# Side-chain changes in a minibinder against a nematode kinase domain

The target is a protein kinase domain-containing protein from Strongyloidea, and the binder is a helical miniprotein of 94 residues.

Target: MKLPIKWLAPETITTFTFSLKTDVFSFGVMVYEIFADGAEPWDGQTNAEVKVAVTEGKCLTFPKCTPEKLRKFFIQRVFAKNPALRATMAEVRLHSA

Starting design: DREREFRAFRRAARKYIDDDDDDDNEEFWRERREFLRDIFRALKGKDNEKKIERLVDDKLDKYKDEAKRYGDDDPEKVVYLFLVRQIELLKDFL

The predicted pose of the binder on its target:
Amino acid sequence: MKLPIKWLAPETITTFTFSLKTDVFSFGVMVYEIFADGAEPWDGQTNAEVKVAVTEGKCLTFPKCTPEKLRKFFIQRVFAKNPALRATMAEVRLHSA
Amino acid sequence: DREREFRAFRRAARKYIDDDDDDDNEEFWRERREFLRDIFRALKGKDNEKKIERLVDDKLDKYKDEAKRYGDDDPEKVVYLFLVRQIELLKDFL
Repeated sequence: MKLPIKWLAPETITTFTFSLKTDVFSFGVMVYEIFADGAEPWDGQTNAEVKVAVTEGKCLTFPKCTPEKLRKFFIQRVFAKNPALRATMAEVRLHSA
Repeated sequence: DREREFRAFRRAARKYIDDDDDDDNEEFWRERREFLRDIFRALKGKDNEKKIERLVDDKLDKYKDEAKRYGDDDPEKVVYLFLVRQIELLKDFL
């Protein structure tokens, strides 16, 4: 088994970059999976389609059960395409407190 | 340390990233779904902090043990190390 494309930050897809900021992005995908009751992210889309969507800055659509404050923060700060603008894990923890 | 892990991931990234649309790892996805559902169910309940901690720690220990079974050139080692890192972040988040 290899790393699923559907877990990866846009810079991991385009330049094979791994960093503390790509950890934040991939963690956000896991949080999506938790609220989606374990659903596979981007379900029904091919890896080629997902690569395009993620590198264009499209975000996973959180289920309606997701707390609104968490959803807004993840869309704005965790799934930010530019890693310089993306939240650090420290910021993620503070927001959830 | 994390910087050593990041360098290892970067060196091997193209070899270990799944670009195949035909994914038949049904057992892995079922097992992941069950773990994530257990976490979500516990989060919705009350007084489940100890249960959540045990679920996270058990999964973390399992993935650390799985990573030890593979050599540095095996794609599975990279996957399990990635999973360990993600579960560590979940533990800190919760």

The binder's first helix lies against target Phe16 and Phe18, and the following loop passes target Lys2 and Leu3. Its second helix runs from target Trp7 to Asp37, while its fourth covers a largely nonpolar strip including Trp7, Phe27 and Met30. All structures are predicted, and every shift in binding is a computational model's assessment of them, not a measurement.

## Y16W/W29Y

Binder Tyr16, in the first helix, forms a backbone hydrogen bond with target Leu3; Trp29, in the second, rests on target Pro4, Trp7 and Glu40. Together the changes have essentially no predicted effect. Trp16 lies against target Lys2 and Leu3, while Tyr29 keeps only Pro4. The aromatic exchanges may each be tolerated, or may cancel.

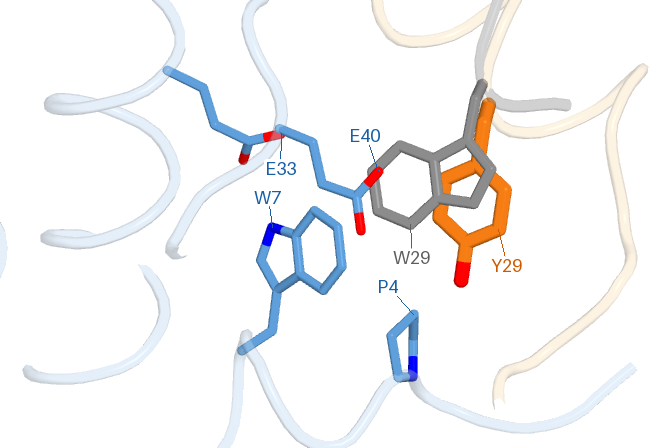
W29Y near target Pro4, Trp7, Glu33 and Glu40, with the old side chain gray, the new orange and target residues blue. The close-ups each come from a single predicted structure, whose polar contacts are dashed; the discussion ignores those that don't recur across predictions.

## I17S/D19S

In the binder's loop, Ile17 nestles among target Ile5, Leu8 and Phe16, and Asp19 pairs with target Lys51. This design's modelled binding is weaker than that of the starting design, the best design so far. Ser17 reaches only Phe16, and Ser19 hydrogen-bonds to target Lys2, probably a poor exchange for nonpolar packing and a salt bridge.

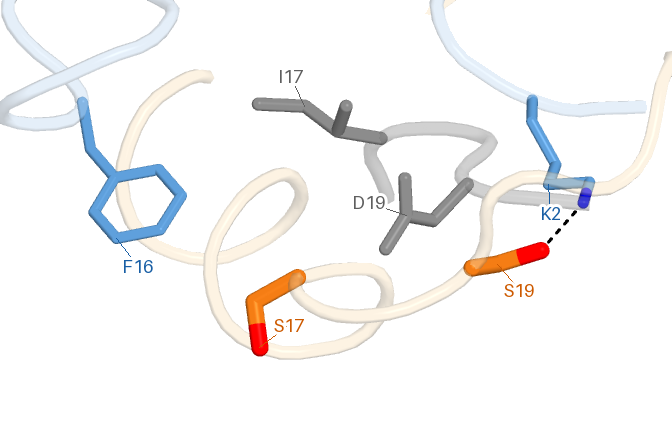
I17S/D19S by target Lys2 and Phe16, with the old binder superposed on the new pose.

## N25R/R37F

Binder Asn25, in the loop, grazes target Met1. Arg37, in the second helix, engages target Asp37 through a salt bridge and a hydrogen bond to its backbone. With N25R/R37F, predicted affinity falls sharply. Arg25 leans on Met1, and Phe37 still touches Asp37 but can make neither polar bond, a likely source of the loss.

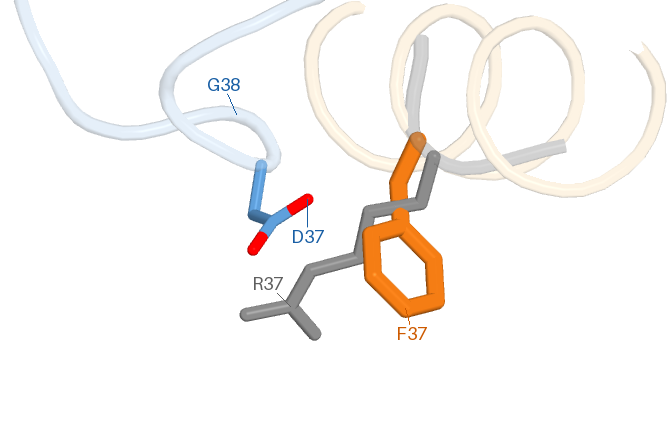
R37F beside target Asp37 and Gly38.

## D18S/R33Y

Binder Asp18, in the loop, touches target Lys2 and bonds backbone to backbone with Leu3; Arg33, in the second helix, meets target Gly38. Relative to the best design so far, D18S/R33Y is expected to bind much worse. Ser18 keeps those contacts. Tyr33 spreads onto target Asp37, and binder Arg37 loses both polar bonds there, so the ring may be disrupting that pairing.

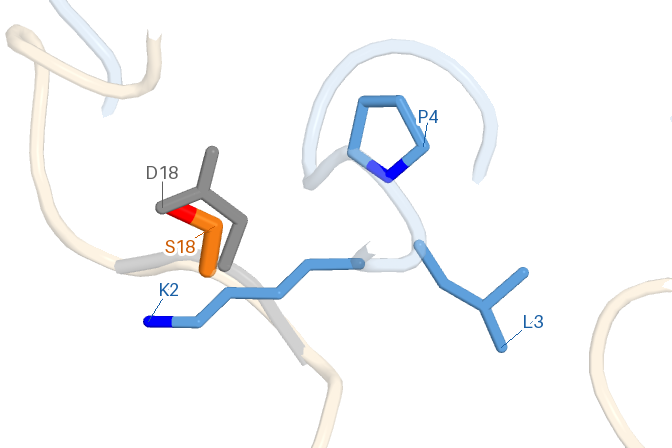
D18S with target Lys2, Leu3 and Pro4.

## F6L/I17A

Binder Phe6, in the first helix, spans target Phe18, Ser19, Leu20 and Asp23, while Ile17 fills its nonpolar niche. On this prediction, the pair would weaken binding. Leu6 retains only Phe18 and Ser19. Ala17 gains a backbone hydrogen bond to target Lys51 but, like serine, loses Ile5 and Leu8. Both smaller side chains probably leave surface uncovered.

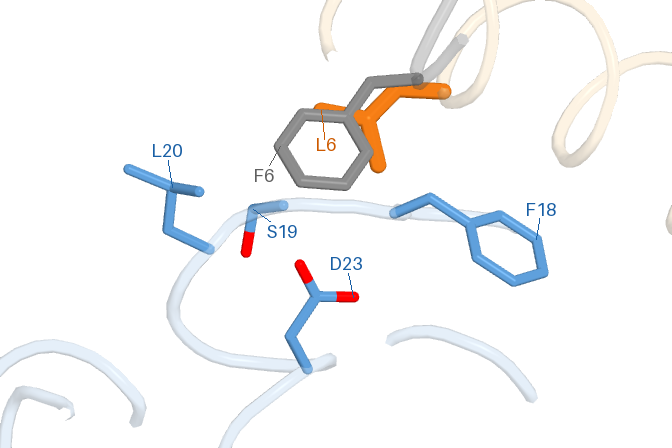
F6L opposite target Phe18, Ser19, Leu20 and Asp23.

## D21T/R37P

Binder Asp21, in the loop, touches target Thr46 and hydrogen-bonds to the Asn47 backbone; Arg37 holds target Asp37. The computed result is a loss in affinity. Thr21 finds no lasting partner, and Pro37 touches target Asp37 and Gly38 without a salt bridge. Proline may also strain the helix, but the causes cannot be separated.

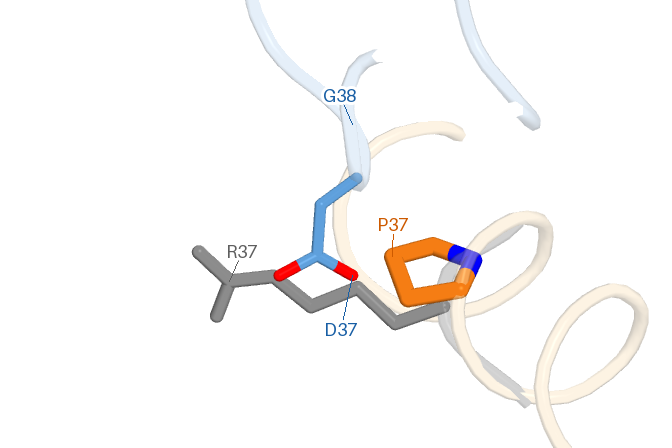
R37P against target Asp37 and Gly38.

## R14K/F40L

Binder Arg14, in the first helix, lies on target Phe16, and Phe40, in the second, covers target Ile34 and Phe35. The combination is predicted to be unfavorable. Lys14 preserves the charge and the contact, whereas Leu40 reaches only Ile34, making the missing ring the likelier cause.

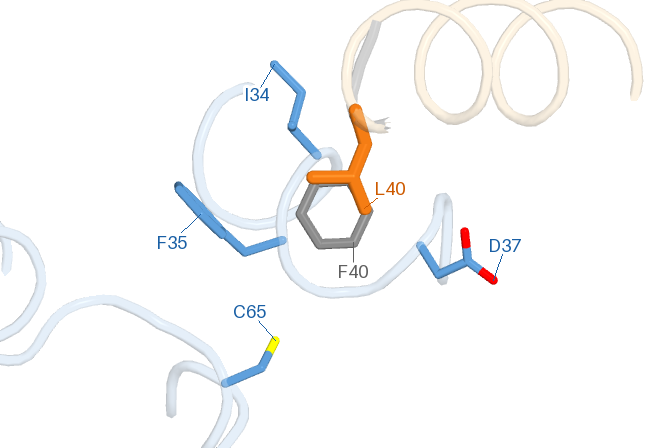
F40L near target Ile34, Phe35, Asp37 and Cys65.

## R85G

Binder Arg85, in the fourth helix, forms a salt bridge with target Asp23. The glycine variant's modelled binding is on par with that of the best design so far. Gly85 makes no steady contact, while binder Asp18 picks up a salt bridge to target Lys51. The original bridge may contribute little, or its loss may be offset.

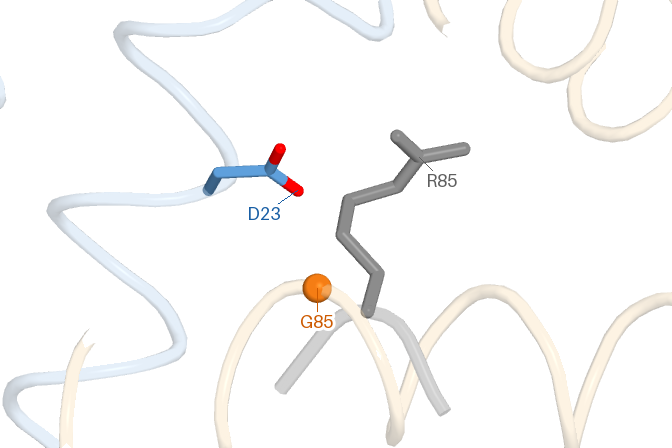
R85G opposite target Asp23.

## R10L/F40S

Binder Arg10, in the first helix, skims target Thr15 through Phe18, and Phe40 covers target Ile34 and Phe35. With R10L/F40S, computed affinity drops. Leu10 settles on target Phe16, and Ser40 hydrogen-bonds to target Asp37 and the Ile34 backbone. Like leucine, however, serine loses Phe35, and binder Phe6 also sheds contacts. The new bonds apparently cannot replace that packing.

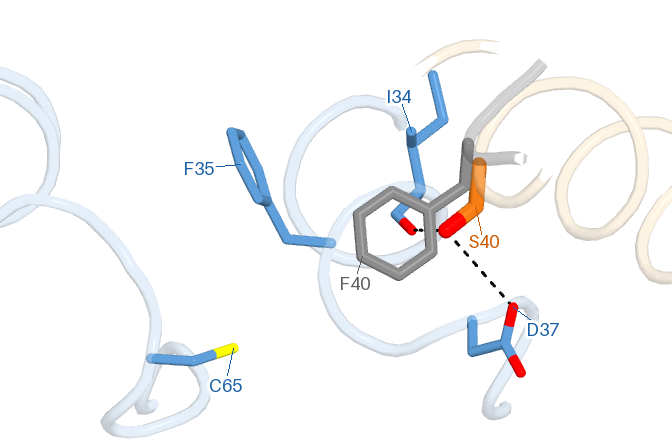
F40S near target Ile34, Phe35, Asp37 and Cys65.

## N25Q/F82I

Binder Asn25 brushes target Met1, while Phe82, in the fourth helix, sits among target Leu3, Trp7, Leu8, Phe18 and Ser26. This design is expected to bind worse than the best design so far. Gln25 stays marginal, and Ile82 reaches only Phe18. A short, branched side chain probably cannot fill the ring's pocket.

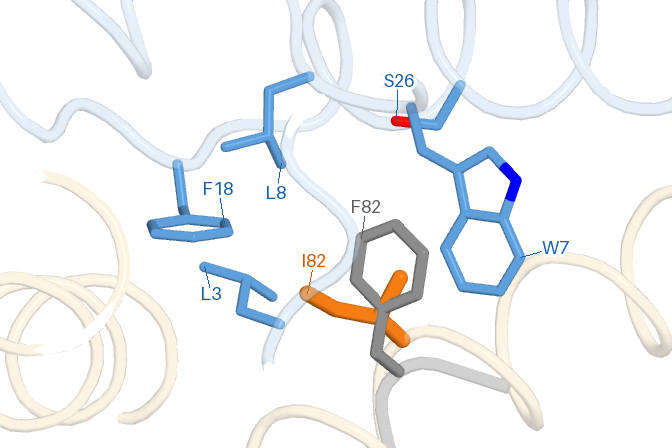
F82I among target Leu3, Trp7, Leu8, Phe18 and Ser26.

## R37L

Binder Arg37, the partner of target Asp37, now changes alone. On this prediction, leucine would make binding much weaker. Leu37 touches target Asp37 and Gly38 but forms no polar bonds. This isolates the position and, in line with the phenylalanine and proline designs, suggests that the acidic site needs a charged hydrogen-bond donor.

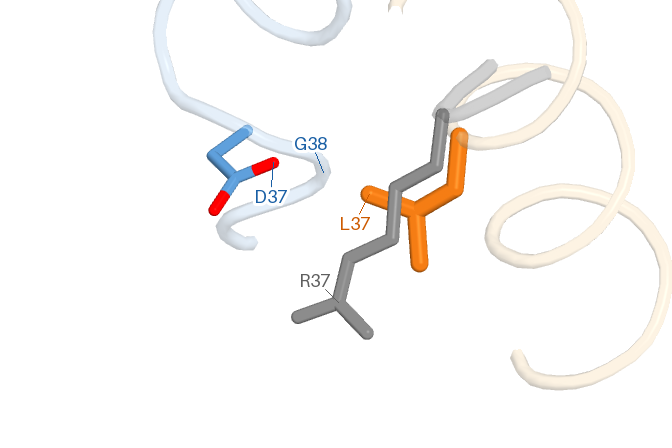
R37L beside target Asp37 and Gly38.

## L89N

Binder Leu89, in the fourth helix, contacts target Asp23, Phe27 and Met89. Assessed against the target, L89N gives a predicted gain in affinity and becomes the best design so far. Asn89 keeps Phe27 and Met89 but leaves Asp23, which now accepts a hydrogen bond from binder Gln86. Withdrawing a nonpolar group from the carboxylate plausibly frees it for polar partners.

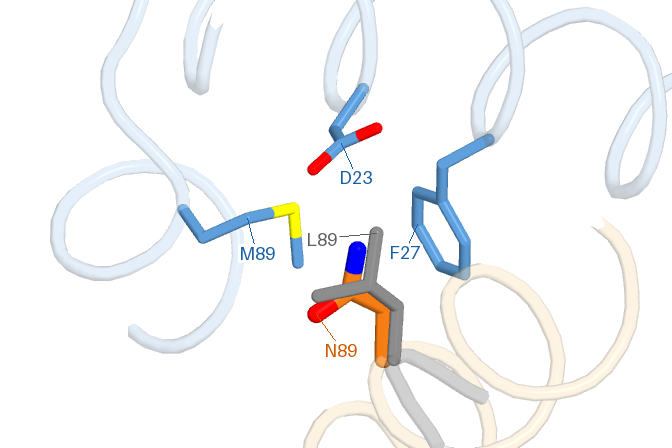
L89N with target Asp23, Phe27 and Met89.

## R14K/L83F

Binder Arg14 lies on target Phe16. Leu83, in the fourth helix, originally touched target Trp7 but has no steady contact in the L89N design. The pair is predicted to be favorable, and both changes join L89N in the best design so far. Lys14 maintains its contact, while Phe83 reaches target Pro4 and Trp7. Aromatic rings pack well against both, so Phe83 is the likelier contributor, though it is not tested alone.

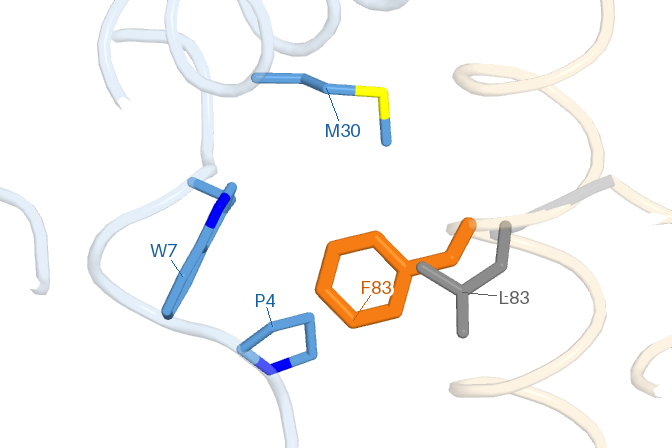
L83F near target Pro4, Trp7 and Met30.

## P75Q/L90A

In the binder's fourth helix, Pro75 barely reaches target Met1, and Leu90 rests on target Phe27, Met30 and Ile34. This design's computed binding roughly matches that of the best design so far, and neither change is kept. Gln75 contacts target Met1 and Lys2 and hydrogen-bonds to the Leu3 backbone, while Ala90 loses Ile34. Gain and loss may balance.

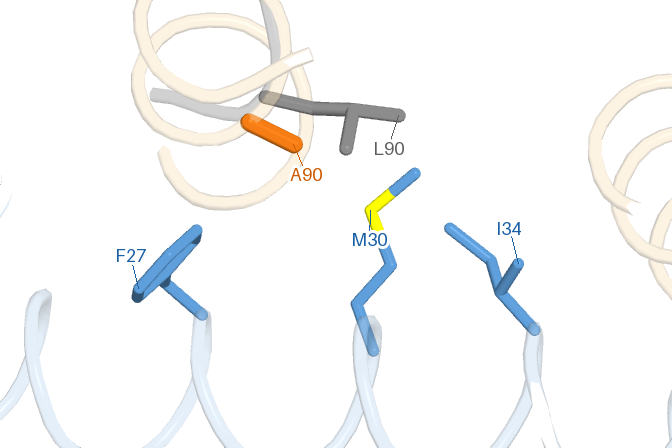
L90A opposite target Phe27, Met30 and Ile34.

## F28W/W29Q

In the binder's second helix, Phe28 touches target Met1, and Trp29 touches target Trp7. With F28W/W29Q, predicted affinity declines. Trp28 extends across Met1, Pro4 and Trp7, but Gln29 only skims the surface, and the binder's own Asp23 loses hold of target Met1 and Lys2. Since the Tyr29 design also lost the Trp7 contact without a predicted penalty, the displaced loop or the absence of any ring at position 29 may matter more.

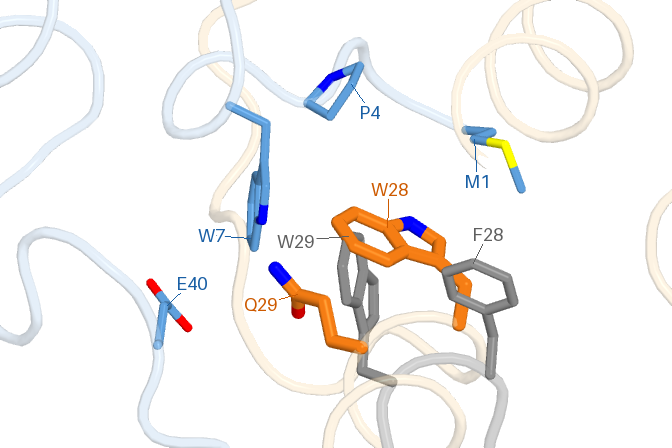
F28W/W29Q around target Met1, Pro4, Trp7 and Glu40.

## N89S

Binder Asn89 sits against target Phe27 and Met89. Relative to the best design so far, N89S is expected to bind about the same, so asparagine stays. Ser89 keeps both contacts, suggesting that the earlier gain comes from a small polar side chain replacing leucine and does not require the amide.

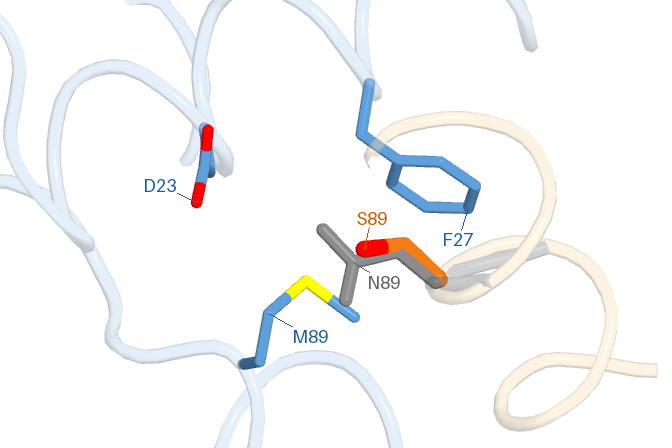
N89S with target Asp23, Phe27 and Met89.

## The R14K/L83F/L89N design

The best design overall carries these three changes. Its interface is modelled with confidence, and it is predicted to bind far better than the starting design.

Final design: DREREFRAFRRAAKKYIDDDDDDDNEEFWRERREFLRDIFRALKGKDNEKKIERLVDDKLDKYKDEAKRYGDDDPEKVVYLFFVRQIENLKDFL

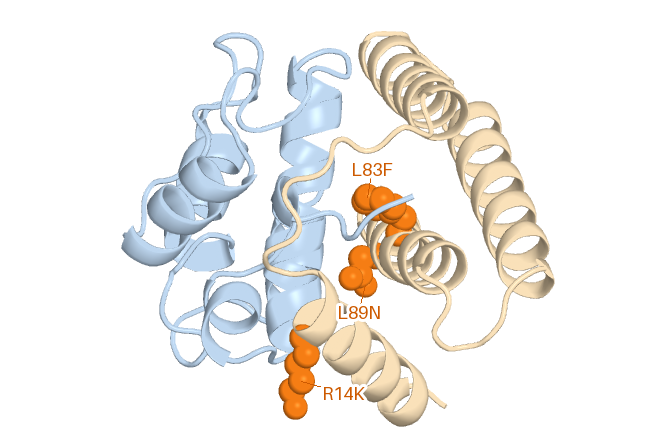
The final complex, with the target pale blue, the binder pale orange and the changed side chains as orange spheres.

## What the target asks of a binder

The predictions most clearly favor arginine at binder position 37, paired with target Asp37. They also favor large nonpolar side chains on the target's hydrophobic patches: Phe82 between target Trp7 and Phe18, Phe83 on Pro4 and Trp7, Phe40 on Ile34 and Phe35, Phe6 on Phe18, and Ile17 on Ile5 and Phe16. These preferences, like that for a ring at binder position 29, rest on paired changes and are less certain.

Near target Asp23, the predictions favor a small polar residue at binder position 89, while the salt bridge from binder Arg85 appears dispensable. They argue against shrinking the nonpolar anchors, trading their packing for serine hydrogen bonds, or facing target Asp37 with a hydrophobic side chain in place of arginine.